Researcher: The target is poly(A) polymerase from Bacillota.

Target sequence: MKVQKKLKRKIEPVHFLKAVNRCKGEVVLTTLEGDCLNLKSTLSRYIFAVNVEQKEFPKSEVCFEEGDYDFIREYLI

Starting minibinder: NKKKILIKIMIIVLTKLVIELYAKYNGIKPEEVSEETQEKIFKIMKNTVEEAVKKGDKVALRRLKKLV

Modelled complex:
């Protein structure tokens, strides 16, 4: 069952992406503009990391399987 | 052609930004990253962008283009 939660504003992107690697299902970030970035996709992971360092993903939401919540909960609101 | 040039610039820009991230996480300045490591990062970024082009990952490529 898919769950959607807001990403915290001040996260370390590499630490979050390592936690995403532990997730069994897809982890999709949806930007304010409606872009969906698959955080299991290699280019999307690099784009996410560099953009968060430049503060370009405010108010993004993360969609993931409920069973993966404990891996990433510390990065979500 | 302009499309090939843009892809090369996107690879160069992404490589620079990833080198900066690498340096930050290793507690060094970007200019202290060895040439060997920079070349490894470049090869990874080149392959990553070229694979995204082949697969038509329009969202990631558009976000990368914005960094250029």
């Amino acid at each position: 069952m898919k769950v959607q939660k807001k990403l915290k504003r001040k996260i370390e992107p590499v630490h979050f992406l390592k936690a995403v690697n532990r997730c069994k299902g897809e982890v999709v970030l949806t930007t304010l503009e409606g872009d969906c970035l698959n955080l299991k996709s290699t280019l999307s992971r690099y784009i996410f990391a560099v953009n968060v360092e430049q503060k370009e993903f405010p108010k993004s939401e993360v969609c993931f399987e409920e069973g993966d919540y404990d891996f990433i909960r510390e990065y979500l609101i | 052609n302009k499309k090939k040039i843009l892809i090369k610039i996107m690879i160069i820009v992404l490589t620079k930004l990833v080198i900066e991230l690498y340096a930050k996480y290793n507690g060094i300045k970007p200019e202290e990253v060895s040439e060997e490591t920079q070349e490894k990062i470049f090869k990874i970024m080149k392959n990553t962008v070229e694979e995204a082009v082949k697969k038509g990952d329009k969202v990631a490529l558009r976000r990368l283009k914005k960094l250029v």

All structures and outcomes here come from computation rather than from experiment.

With the D57Y and V59W variant, does the binder become less sticky toward the target?

Modeller: Yes, it is predicted to be far less sticky. In the starting design, our template, loop residue D57 grazes target S41 and S44, while V59 on helix 3 rests against target D35 and L37. The variant has no reliable bound arrangement. The aromatic rings may be too bulky here, though neither can be blamed individually.

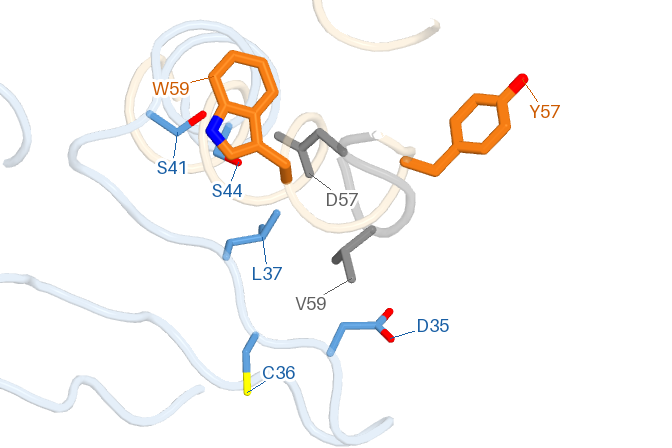
V59W and D57Y overlaid on the template's pose near target D35, L37, S41 and S44, with old side chains gray, new ones orange and target residues blue. Dashes in these pictures mark polar contacts in a single prediction; the text counts only contacts that most of the models share.

Researcher: Suppose I introduce Y25R and L64I. What happens to binding?

Modeller: Predicted binding decreases sharply. Binder Y25 on helix 1 hydrogen-bonds to target E12 and lies against target V14, and binder L64 on helix 3 meets target I47. With both replaced, the binder cannot be placed with confidence. Isoleucine branches closer to the backbone than leucine and might fit poorly, but its effect is not separated from the arginine's.

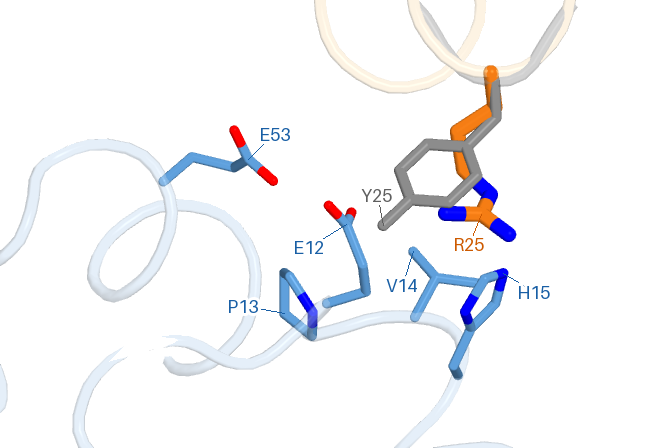
Y25R overlaid on the template's pose beside target E12, V14 and E53.

Researcher: Is binding lower or higher after L17Y, D57N and A60W?

Modeller: Much lower, in the prediction. The template sets L17 of helix 1 against target V50, D57 near target S41 and S44, and A60 of helix 3 against target L43. No dependable pose emerges for the variant. Tryptophan could well overfill a space that suits alanine's methyl group, although the added tyrosine and the lost charge may also matter.

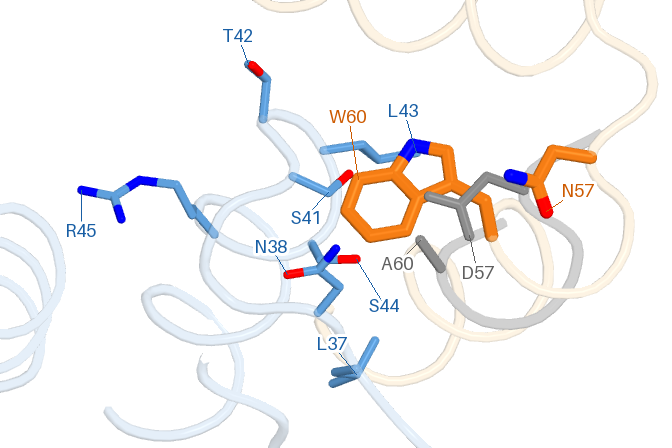
A60W and D57N on the template's pose, with target L37, S41, L43 and S44.

Researcher: Does the A52V and A60D variant retain, exceed or fall short of the template's binding?

Modeller: It is predicted to fall far short. Both binder alanines, A52 on helix 2 and A60 on helix 3, nestle against target L43, and the variant's placement is uncertain. Burying an aspartate beside a leucine would cost it its water without offering a charged partner, and valine may add crowding.

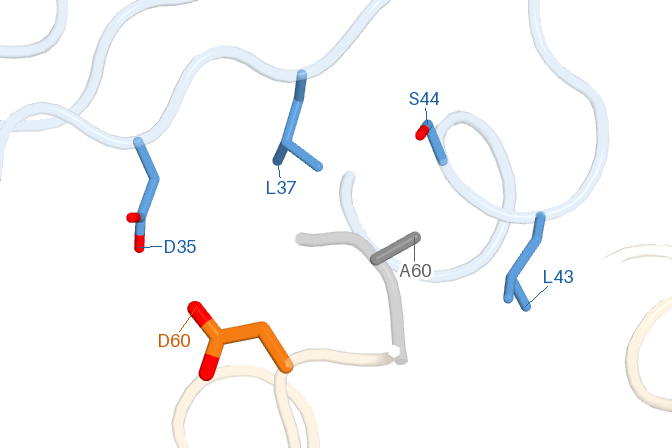
A60D on the template's pose, near target D35, L37, L43 and S44.

Researcher: Do L21W and K24N make the binder less sticky?

Modeller: Yes, far less sticky as modelled. On helix 1, L21 fits against target A49, V50 and E53, and binder K24 forms a salt bridge with that same glutamate. The variant yields no trustworthy contacts. Asparagine is neutral and cannot keep a salt bridge, and tryptophan may be too large for the leucine's place.

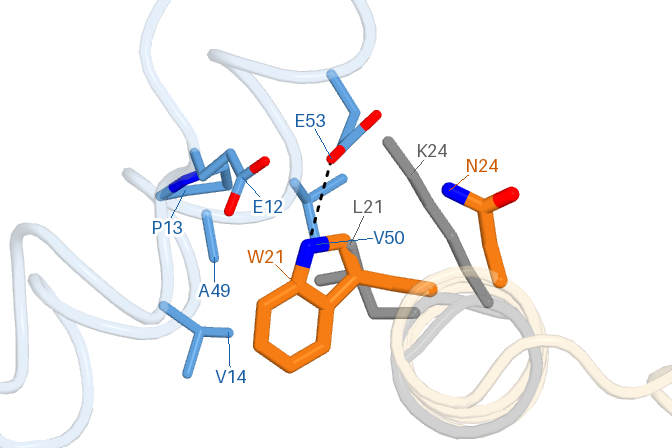
L21W and K24N with target V14, A49, V50 and E53.

Researcher: What happens to binding if I introduce L17F, V18F and L67S?

Modeller: Computed binding decreases greatly. Binder L17 and V18 on helix 1 contact target V50 and Y46 respectively, while L67 on helix 3 brushes target V50, N51 and Q54. The variant finds no convincing pose. Adjacent phenylalanines could hold helix 1 away from the target, and serine gives up nonpolar surface.

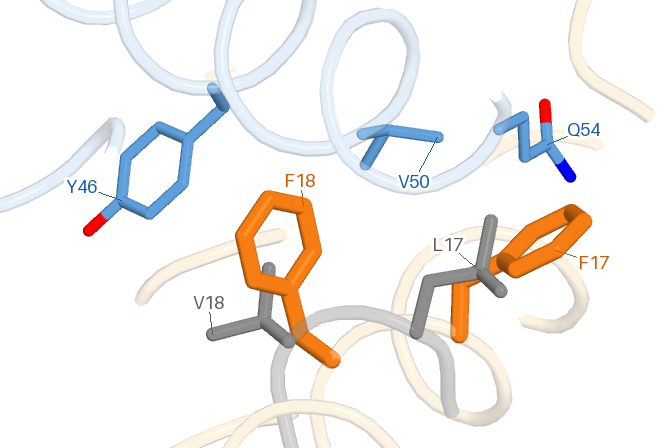
V18F and L17F with target Y46, V50 and Q54.

Researcher: After R63T and L67M, is binding lower or higher?

Modeller: Much higher by prediction, and this variant becomes the template. On helix 3, R63 forms salt bridges with target E33 and D35 and leans on target I47 and F57. The threonine instead sits against target L37 and I47, and the methionine at 67 makes a steady contact with target N51.

Binder K66 now pairs with target D35, binder V59 trades target L37 for C36, and binder V18 leaves target Y46. A compact residue at 63 may let the helix settle onto the nonpolar patch while lysine takes over the charge pairing, but neither substitution is tested alone.

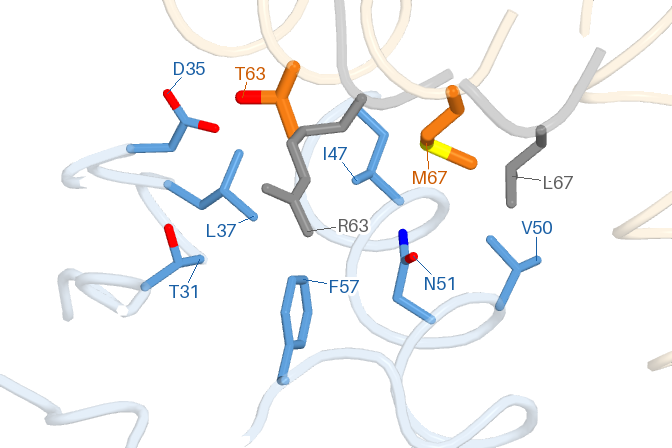
R63T and L67M among target D35, L37, I47, N51 and F57.

Researcher: With A60R, L61Y and M67Y, does the binder retain, exceed or fall short of the template's binding?

Modeller: It falls far short in the prediction. Binder A60 and L61 both touch target L43 in the template. Afterward the pose shifts: binder R60 has no stable partner, Y61 spreads over target D35, L37, L43 and I47, and binder Y67 only skims target Q54.

Binder R62 and T63 gain backbone hydrogen bonds with target D35, but binder T48, D57 and V59 lose their respective contacts with target Y46, S41 and C36. The larger side chains seem to gain local contacts at the expense of the overall fit.

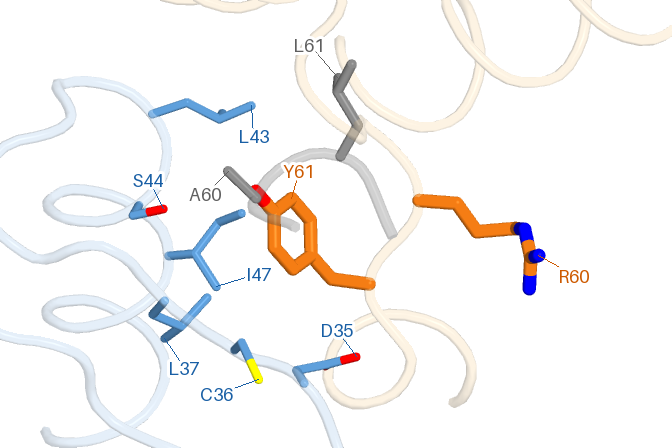
L61Y and A60R near target D35, L37, L43 and I47, with the old binder laid onto the new pose.

Researcher: Is the M45W, L61W and M67S variant less sticky toward the target?

Modeller: Yes, it is expected to be much less sticky. In the template, M45 on helix 2 lies against target Y46, while binder L61 and M67 meet target L43 and N51 respectively. The variant cannot be positioned reliably. Rigid tryptophans may not fit where slimmer, more flexible chains do, and serine has little of methionine's reach.

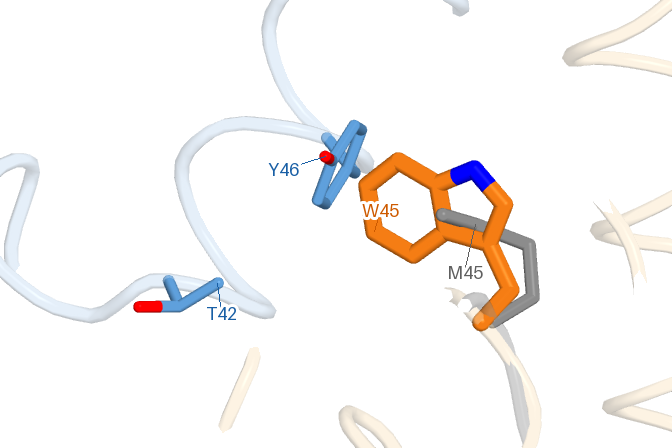
M45W on the template's pose, beside target T42 and Y46.

Researcher: Say I introduce M45F and L61E. What happens to binding?

Modeller: Modelled binding decreases steeply. These binder positions ordinarily cover target Y46 and L43, and no credible complex is obtained with them changed. Glutamate probably suits the nonpolar leucine poorly. Phenylalanine could in principle stack on the tyrosine, but this pairing cannot show whether it helps or harms.

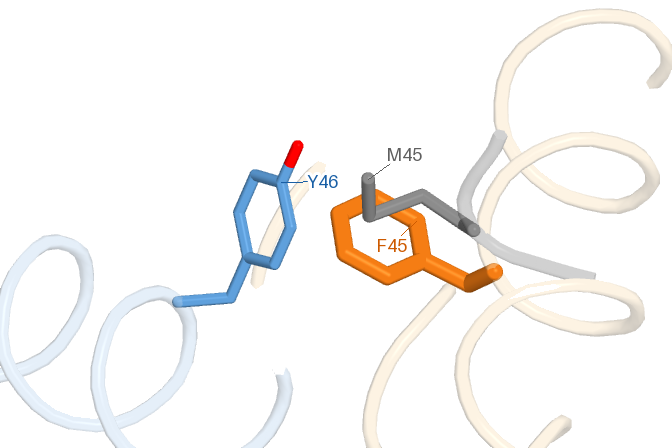
M45F beside target Y46.

Researcher: Is binding lower or higher with Y25R and V59P?

Modeller: Higher, as predicted, and both substitutions pass into the template. Binder Y25 by now only rests on target V14. Arginine keeps that contact and adds a salt bridge to target E12. Near the start of helix 3, V59 contacts target C36, whereas proline lightly touches target C36 and L37.

The new charge pair is a plausible contributor, and proline is often tolerated in a helix's first turn. Since Y25R also appears in the poor variant with L64I, that loss may reflect the isoleucine or the different template.

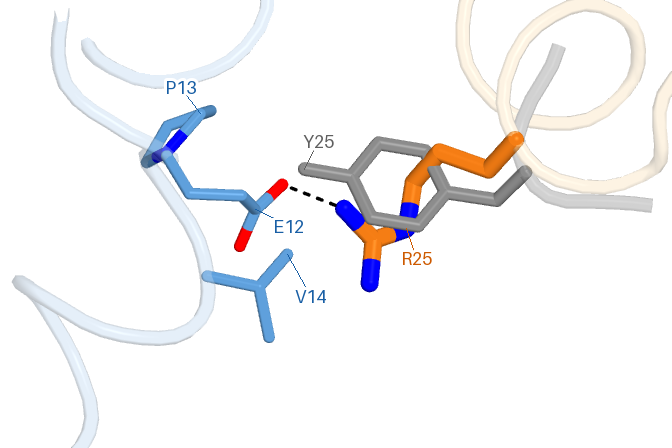
Y25R with target E12, P13 and V14.

Researcher: Does the K3R, K43N and I44E variant retain, exceed or fall short of the template's binding?

Modeller: It retains about the same predicted binding, so the template stays. Binder positions 3, on helix 1, and 43, on helix 2, make no lasting target contact before or after. Binder I44 just reaches target Y46, and the glutamate both lies against it and hydrogen-bonds to it. The cost of partly burying a charge may cancel that gain.

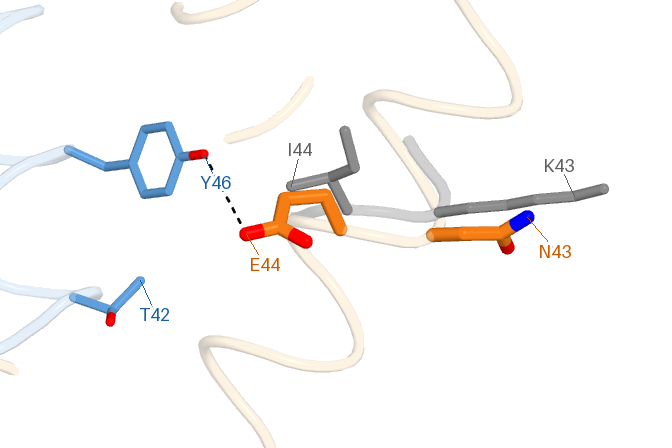
I44E and K43N with target T42 and Y46.

Researcher: With E39K and V68L, does the binder become less sticky?

Modeller: No, it is computed to be about equally sticky, and the template is unchanged. Neither binder position 39 on helix 2 nor 68 at the chain's end engages the target steadily in either form, which probably explains why even a charge reversal matters little.

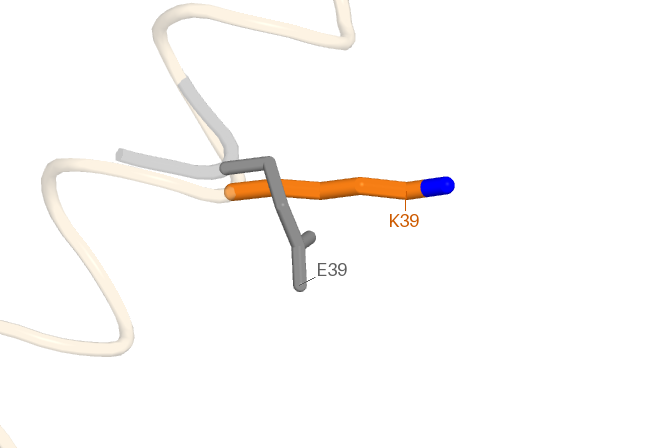
E39K, with no target residue close enough to be drawn.

Researcher: If I introduce L17S and K40E, what happens to binding?

Modeller: Predicted binding decreases a great deal. Binder L17 rests on target V50, and the serine here has no consistent contact. Position 40 on helix 2 has none as either lysine or glutamate. Lost nonpolar packing could contribute, as could an indirect effect of the charge reversal.

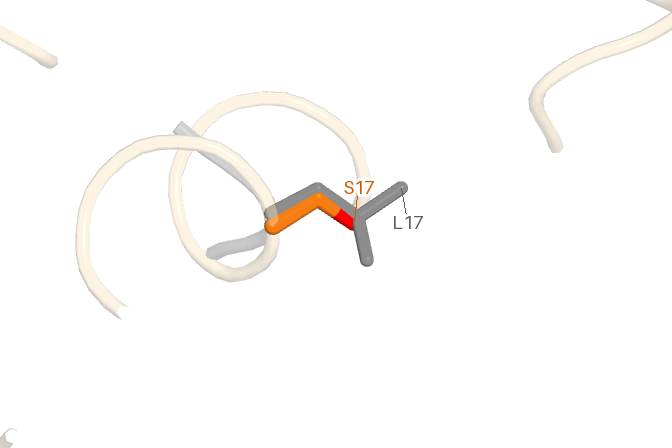
L17S with the old binder laid onto the new pose and no target residue near enough to draw.

Researcher: Is binding lower or higher after N1S, L17S and E36K?

Modeller: Higher in the prediction, making this the template. Here binder S17 keeps the contact that leucine makes with target V50. Binder position 1 at the chain's start and 36 on helix 2 have no steady target partner before or after. The contacts do not explain the gain. Evidently serine can be accommodated at 17, and the outcome depends on the accompanying substitutions.

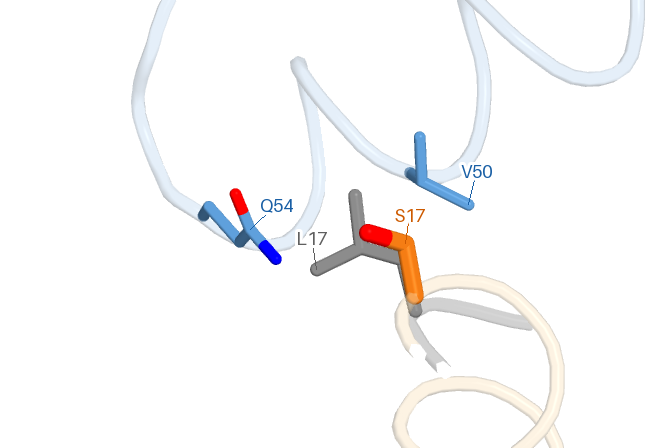
L17S with target V50 and Q54.

Researcher: Does the T48L and A60M variant retain, exceed or fall short of the template's binding?

Modeller: Its computed binding falls far short. T48 on helix 2 fits among target T42, L43 and Y46, and binder A60 touches the same leucine. The variant has no well-defined pose. Both replacements are nonpolar but larger, which suggests that space around target L43 is tight.

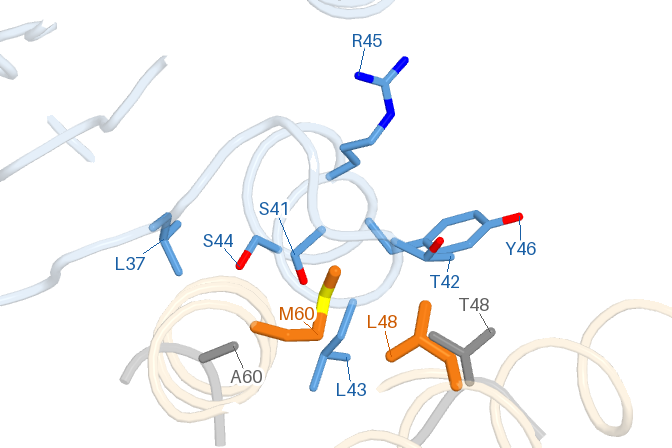
A60M and T48L on the template's pose, with target L37, T42, L43 and Y46.

Researcher: Do L14F and D57V leave the binder less sticky?

Modeller: Yes, far less sticky by prediction. L14 on helix 1 sits at the fringe of target L43 and Y46, and binder D57 hydrogen-bonds to target S41. The variant's position on the target is unresolved. Valine's side chain cannot make that hydrogen bond, and phenylalanine may crowd the interface, so either could be responsible.

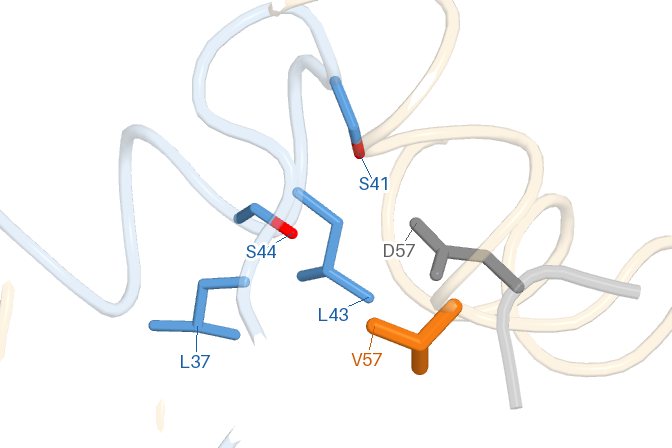
D57V on the template's pose, near target L37, S41, L43 and S44.

Researcher: Which design is best overall?

Modeller: The one carrying R63T, L67M, Y25R, V59P, N1S, L17S and E36K. It has a confidently modelled interface and is predicted to bind far better than the start.

Final sequence: SKKKILIKIMIIVLTKSVIELYAKRNGIKPEEVSEKTQEKIFKIMKNTVEEAVKKGDKPALRTLKKMV

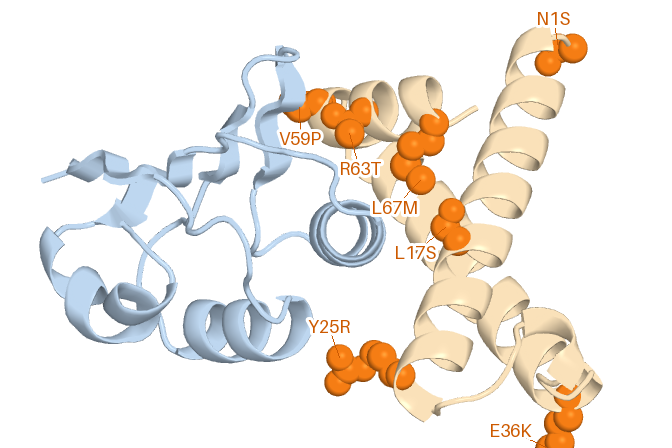
The whole final complex, with the target pale blue, the binder pale orange and side chains that differ from the start as orange spheres.

Researcher: What does this target want from a binder?

Modeller: The predictions favor a close, largely nonpolar fit along the target's helix. Binder T48, A52, A60 and L61 surround target L43, binder M45 and T48 cover target Y46, binder T63 and L64 meet target I47, and binder L21 lies on target A49 and V50. Binder position 17 can reach target V50 as leucine or, in some contexts, serine, and proline at 59 fits against target C36.

Around that core, they favor positive side chains facing the target's acids: binder K24, R25 and K66 pair with target E53, E12 and D35 respectively. Short polar residues add hydrogen bonds, from binder D57 to target S41 and from binder T63 to target D35.

They disfavor variants that add bulk or charge around target L43, put large aromatics at the packed positions, or remove binder D57 or K24. Every variant replacing binder A60 does far worse, so although those substitutions always come with others, alanine is the best-supported choice there.